Side-chain swaps in a minibinder against a DUF4417 domain-containing protein

A tyrosine on one helix of the target, a DUF4417 domain-containing protein, is the landmark of this site. The starting design, a 65-residue minibinder, surrounds it with its first helix, the following loop and its fourth helix. All structures and binding effects here are computed predictions, and none has been measured.

Target sequence: MLKRKYANTFDTAICEYEHDYHFAELIYNPESMYEELSHYSAFITPDSSLYIDMPLCLQIANSYFNRAIGAYFQSKGIYVIPNIRWGDERTFTKCELPEKVAFLGAPKHSIVSVGTYGCIRTSQDKYYFKSGLDAMLQELNPKVVLVYGRMPDSIFQEYSNDTKFVQYDDWTTRKKKGD

Starting binder: MTVEEQQKEVGFDPVWYDEIVRIIKEDDPDDKLTVEDLKNMSFEDFVKAVRRVEEIYKRKRRARQ

Computed backbone of the complex, before any changes:
């Protein structure tokens, strides 16, 4: 869900949320948000916290909630772009069940969103982010990857010949400027 | 539609429900929740069960600090 300061036209995608209560409202009462969301050209599903020290069942649940919210609004005719988030190898490989749970229910060959904000602070964070990014690109082969946050060359440059990456600000700012 | 049926539609099998039940029972041995209960819950009740596991995790994490 896009923050209020970025959602200022009917052709702007909603791609960021401000607080957990907005995510909770989408889960408990999605119809209350439908009127607002129907005014935008796309809905980017909320980013869920996936920490590597969380029990796996919580990481699976957050992935499931993200996909379920997306499926609900898609059934109502809203164009949905899934925000894809992962933890460690348990969520983006075949080593646990459900296999590759971070990518379940996400469309292939489509537009997806990822966030680097708060996810690439340390060398360990960068390792897991890049490893999961590699797995996501192989599994979903997206046409475009929208990126919320920094795009350091050490992570993204090796994929730039095969995949189009677009930072959120560039995409939403360009739509606003063209008004 | 049950939460299990909805989850299967988006590609989620319920193999992970055992961990939910285990965490809750470790925190409260008298709890009667079962995997079968999770399969038959409404979406709202399932969200509450997950939030309960999250609160247990947060409490245990805080106690380690």
């Amino acid at each position: 869900m896009l923050k209020r300061k970025y959602a200022n036209t009917f052709d702007t995608a909603i791609c960021e949320y401000e607080h957990d209560y907005h995510f909770a409202e989408l889960i408990y009462n999605p119809e209350s948000m439908y009127e607002e969301l129907s005014h935008y050209s796309a809905f980017i599903t909320p980013d869920s916290s996936l920490y590597i020290d969380m029990p796996l069942c919580l990481q699976i649940a957050n992935s499931y909630f993200n996909r379920a919210i997306g499926a609900y609004f898609q059934s109502k005719g809203i164009y949905v772009i899934p925000n894809i988030r992962w933890g460690d190898e348990r969520t983006f490989t075949k080593c646990e069940l459900p296999e590759k749970v971070a990518f379940l229910g996400a469309p292939k060959h489509s537009i997806v969103s990822v966030g680097t904000y708060g996810c690439i602070r340390t060398s360990q964070d960068k390792y897991y982010f890049k490893s999961g990014l590699d797995a996501m690109l192989q599994e979903l082969n997206p046409k475009v990857v929208l990126v919320y946050g920094r795009m350091p060359d050490s992570i993204f440059q090796e994929y730039s010949n095969d995949t189009k990456f677009v930072q959120y600000d560039d995409w939403t700012t360009r739509k606003k400027k063209g008004d | 539609m049950t939460v299990e049926e909805q989850q299967k539609e988006v590609g989620f099998d319920p193999v992970w429900y055992d961990e939910i039940v285990r965490i809750i029972k470790e925190d409260d041995p008298d709890d009667k929740l079962t995997v079968e209960d999770l399969k038959n819950m409404s979406f709202e009740d399932f969200v509450k069960a997950v939030r309960r596991v999250e609160e247990i995790y947060k409490r245990k994490r805080r106690a380690r600090q």

That tyrosine is target Tyr64. From it, a largely nonpolar surface runs along the helix, past target Leu58 and Cys57, to a loop spanning Tyr51 to Pro55. Every swap is in the binder, and each mutant is built on and compared with the best design so far, initially the starting binder.

The first mutant carries I20S, in the second helix, where Ile20 rests against target Cys57. Given this swap, the binder is predicted to bind far worse. No reliable placement on the target emerges, so there are no new contacts to read. Small, polar serine probably removes nonpolar packing that supports the interface or the binder's own fold. Ile20 stays.

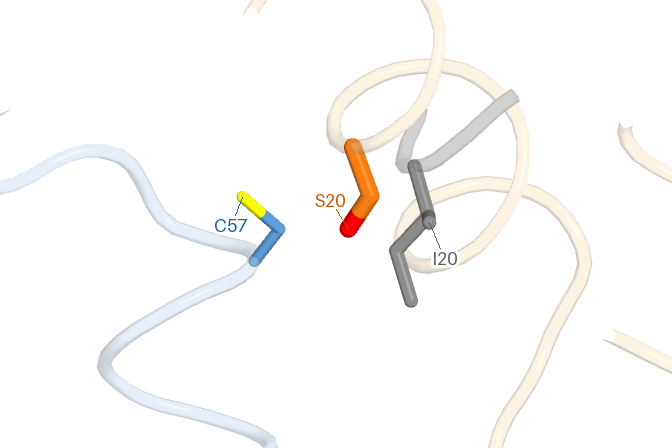
I20S beside target Cys57, with the old side chain in gray, the new one in orange and the target in blue. Each close-up shows one of several predicted models, with close polar atoms joined by dashes; the discussion ignores those that don't recur across predictions.

Next come Q6H, Q7P and W16L together. Both first-helix glutamines touch target Tyr64, Gln6 with a hydrogen bond, while loop residue Trp16 covers target Cys57, Ile60 and Ala61. Predicted binding is severely impaired, and the bound arrangement becomes uncertain. Proline inside a helix is a plausible cause because it interrupts backbone hydrogen bonding, but the three effects cannot be separated. None is kept.

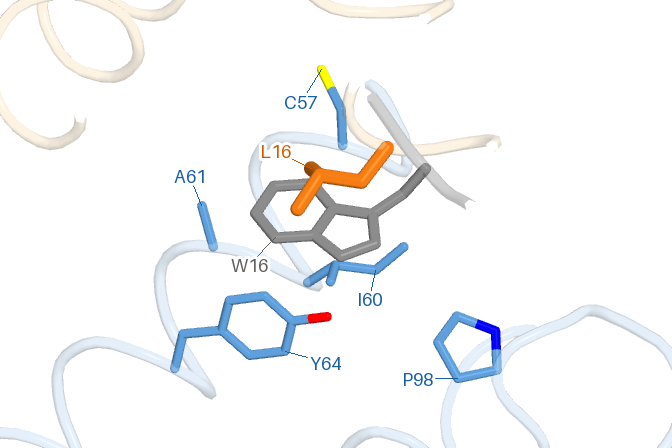
W16L with target Cys57, Ile60, Ala61 and Tyr64.

E19D shortens a second-helix glutamate that touches target Cys57 and hydrogen-bonds to its backbone. With it, F46Y adds a hydroxyl to a fourth-helix ring lying against target Tyr64 and Phe65. Once both are made, the modelled interaction is undermined. Asp19 keeps the contact without the hydrogen bond, Tyr46 keeps both neighbours, and binder Trp16 loses target Ala61. Burying a hydroxyl among aromatic rings may be costly, though neither swap is isolated. Both are dropped.

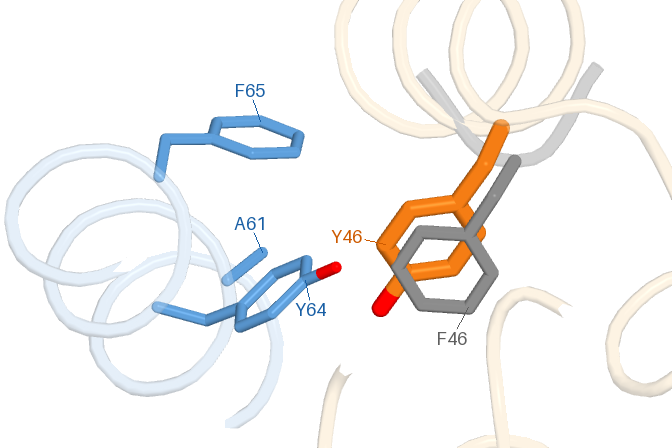
F46Y with target Ala61, Tyr64 and Phe65.

Another mutant pairs I20S, at the contact with target Cys57, with Y57N. Binder Tyr57, in the fourth helix, hydrogen-bonds to target Asp53 and lies across Asp53, Met54, Pro55 and Leu58. With this pair, the binder is expected to bind much more weakly, and no dependable complex results. I20S alone already does as much, so little can be learned about asparagine. The pair is discarded.

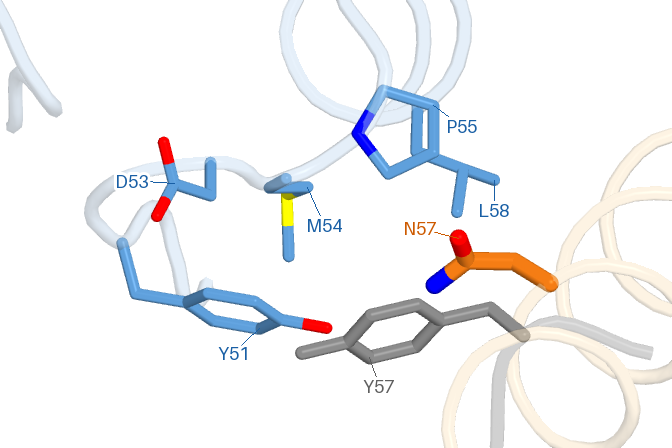
Y57N with target Tyr51, Asp53, Met54, Pro55 and Leu58.

Q7L, I23L and Y57V alter three helices. Gln7 touches target Tyr64, Ile23 meets target Pro55, and Tyr57 spans the target loop around Asp53. Computed binding under these swaps is impaired. Leu7 adds target Arg67 and Ala68, and Leu23 holds Pro55, but Val57 retains only Pro55 and Leu58. Valine may be too short to cover the loop as a ring does, outweighing any gain elsewhere. The starting binder remains the best design so far.

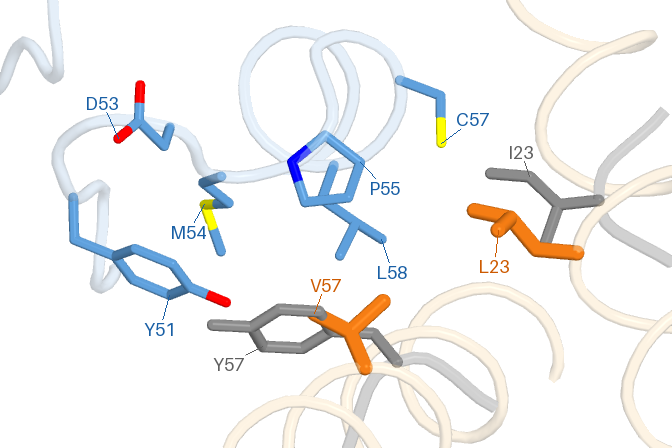
Y57V and I23L with target Asp53, Met54, Pro55, Cys57 and Leu58.

V53W puts tryptophan in place of a fourth-helix valine that touches target Leu58. Once it is made, the predicted interaction is badly undermined, and the binder cannot be placed with confidence. The space beside Leu58 probably suits a compact side chain and cannot take an indole. Val53 stays.

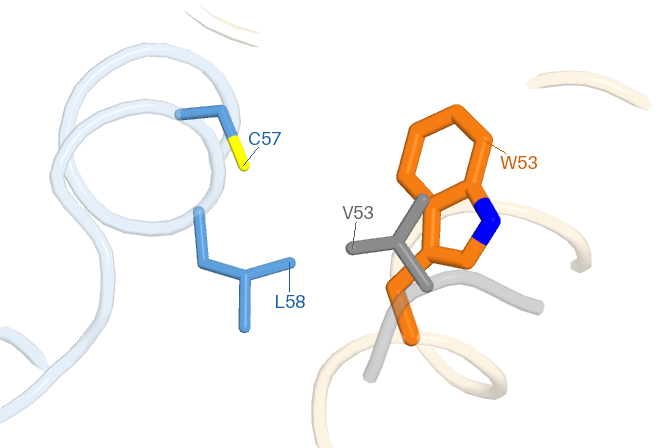
V53W with target Cys57 and Leu58.

E19N and V47A follow. Glu19 bonds to the backbone of target Cys57, and Val47, in the fourth helix, sits against target Ile27 and Phe65. This mutant is expected to bind far worse. Asn19 touches Cys57 without the hydrogen bond. Ala47 keeps Phe65 but trades Ile27 for target Tyr28, which binder Lys48 also reaches. Alanine may underfill a nonpolar hollow, although the asparagine could share the blame. Neither is adopted.

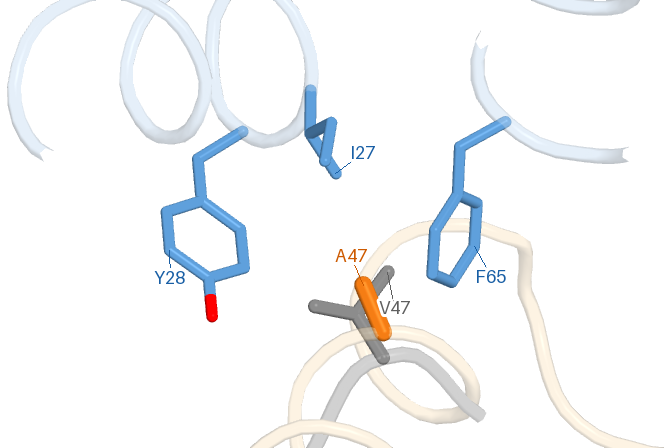
V47A with target Ile27, Tyr28 and Phe65.

V3I enlarges a first-helix residue touching target Tyr64, while I23L moves the branch point of the second-helix residue on target Pro55. Predicted binding is about preserved. Both keep their partners, and binder Glu44 and Lys48 pick up target Ile27 and Tyr28, respectively. Similar aliphatic side chains seem interchangeable here, which also makes I23L an unlikely cause of the earlier triple mutant's decline. The best design so far is unchanged.

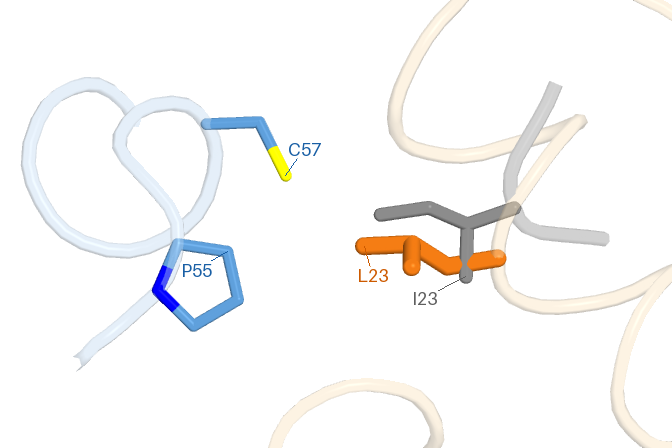
I23L with target Pro55 and Cys57.

D13T changes a loop residue with no lasting target contact, and Y57F removes the hydroxyl from the tyrosine that hydrogen-bonds to target Asp53. With both in place, the modelled interaction is strengthened. Phe57 gives up the bond, keeps the ring's other contacts and adds target Tyr51. Thr13 still has no steady partner, and binder Phe12 loses target Ile60 and Val101. The target loop appears to value the ring above the hydrogen bond, though Thr13 may help indirectly. Both swaps are carried forward.

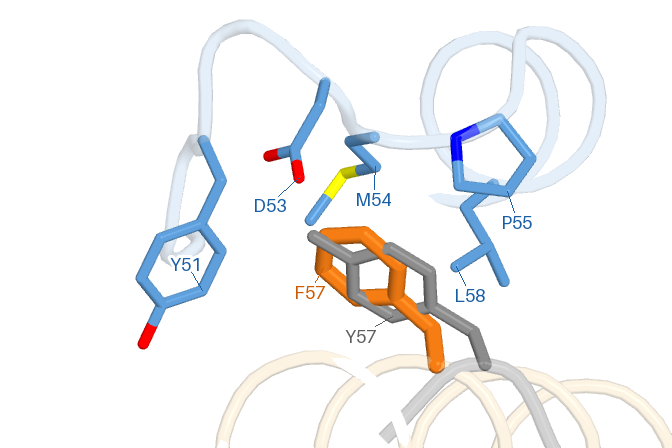
Y57F with target Tyr51, Asp53, Met54, Pro55 and Leu58.

V10L lengthens a first-helix side chain whose only partner is target Tyr64. Given this swap, the binder is predicted to bind better. Leu10 holds Tyr64 and extends to target Arg67 and Ala68. As the only change, it earns the credit, probably because its added reach covers the alanine and the nonpolar stem of the arginine. It joins the best design so far.

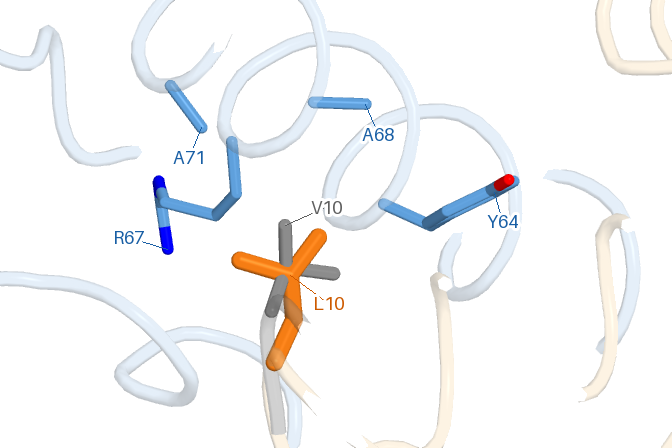
V10L with target Tyr64, Arg67, Ala68 and Ala71.

The next mutant combines V3F and K58H. Val3 now only grazes target Tyr64, and Lys58, in the fourth helix, has no consistent partner. Binding is predicted to be impaired. Phe3 settles against Tyr64 and His58 reaches target Tyr51. Other contacts appear too, but binder Gln6 and Phe46 lose their packing against Tyr64, and Phe43 loses target Ala68. The added ring may crowd the residues already gathered around Tyr64, though histidine could also contribute. Both are dropped.

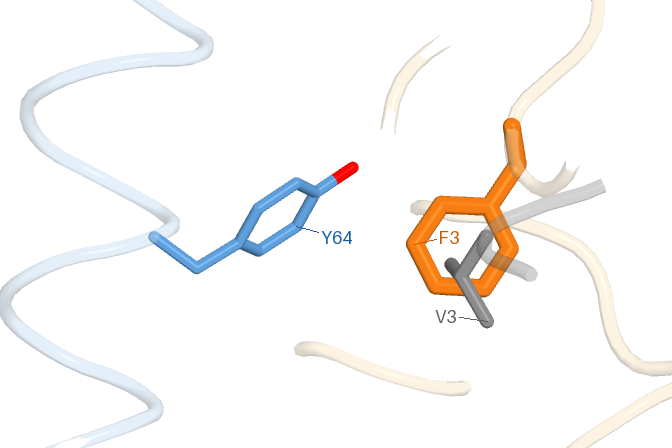
V3F with target Tyr64.

I20M changes the residue on target Cys57, and R51N shortens a fourth-helix arginine that now leans on target Phe23. After these swaps, the computed interaction stays roughly level with the best design so far. Met20 keeps Cys57, while Asn51 just brushes target Tyr28. Methionine presumably supplies the nonpolar bulk that serine lacks, and the Phe23 contact looks dispensable, unless opposing effects cancel. Neither is retained.

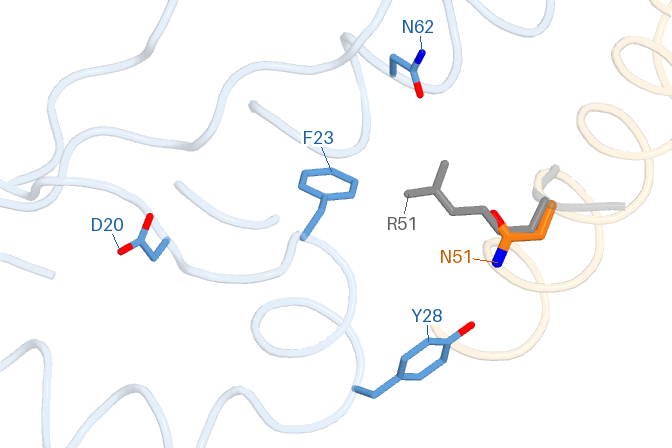
R51N with target Asp20, Phe23, Tyr28 and Asn62.

F12I is paired with F46Y. Loop residue Phe12 nestles among target Ser63, Tyr64, Arg67 and Leu104, and Phe46 meets target Tyr64 and Phe65. This binder is expected to bind worse. Ile12 loses Ser63 and Leu104, while Tyr46 keeps its neighbours. Isoleucine probably fills the recess less fully than a ring, but F46Y now appears in two setbacks and is also suspect. Both phenylalanines stay.

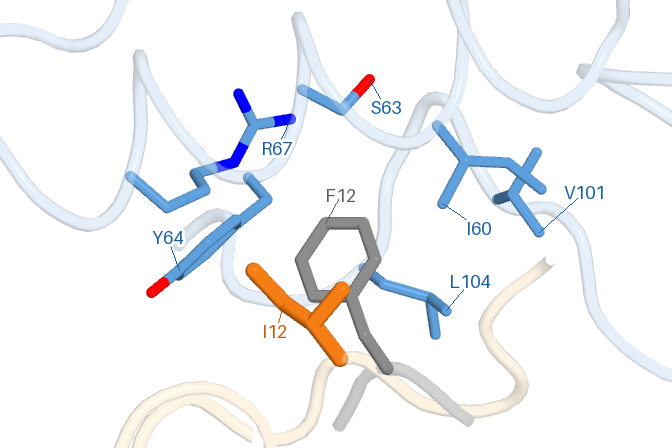
F12I with target Ser63, Tyr64, Arg67 and Leu104.

W16P, E44A and K58L come together. Trp16 covers target Cys57, Ile60 and Ala61, Glu44 in the fourth helix touches target Tyr28, and Lys58 lacks a steady contact. Predicted binding under these swaps is improved. Pro16 keeps Cys57 and Ile60, Ala44 keeps Tyr28, and binder Leu58 gains target Tyr51. In the binder's loop, Val15 now reaches target Ile60 and Ala61, and Thr13 meets target Val101. Proline may shape the loop so its neighbours sit closer, while leucine adds nonpolar contact, but no swap can be credited alone. All three are carried forward.

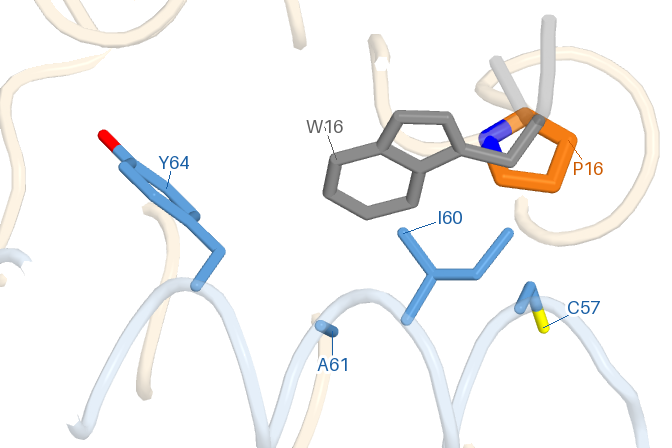
W16P with target Cys57, Ile60, Ala61 and Tyr64.

E19M replaces the glutamate that touches target Cys57 and bonds to its backbone. Once it is made, the modelled interaction is essentially preserved. Met19 lies against Cys57 without the hydrogen bond, suggesting that a long side chain can make up for it through packing. Loss of that bond alone is therefore a poor explanation for the Asp19 and Asn19 mutants. Glu19 stays.

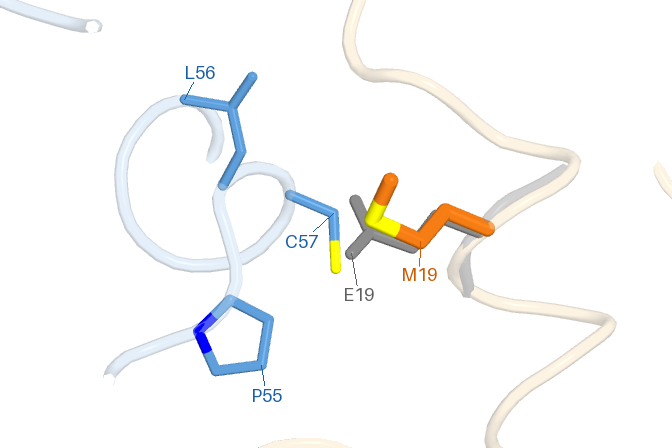
E19M with target Pro55, Leu56 and Cys57.

The best design overall carries V10L, D13T, W16P, E44A, Y57F and K58L. It is predicted to bind far better than the start, with a confidently modelled interface.

Final binder: MTVEEQQKELGFTPVPYDEIVRIIKEDDPDDKLTVEDLKNMSFADFVKAVRRVEEIFLRKRRARQ

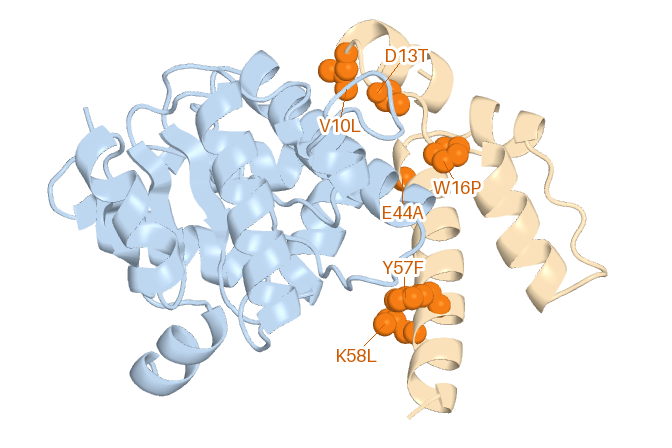
The final complex, with the target in pale blue, the binder in pale orange and side chains that differ from the start as orange spheres.

The predictions favor broad, well-fitted nonpolar coverage of this target. Around target Tyr64 and Phe65, that means leucine at binder position 10 and, on less direct evidence, phenylalanine at 12 and 46 and valine at 47, alongside the untested Phe43. Near target Cys57, they favor a sizeable nonpolar residue at binder position 20 and accept glutamate or methionine at 19 and proline at 16. The target loop from Tyr51 to Pro55 appears to suit binder Phe57 with Leu58 beside it, while binder Arg61 and Arg64, also untested, form salt bridges with target Asp53.

The clearest things to avoid in the binder are serine at 20 and tryptophan at 53. Mutants with several swaps also caution against proline within the first helix, a ring at 3, a hydroxyl at 46 and smaller side chains at 12, 47 or 57.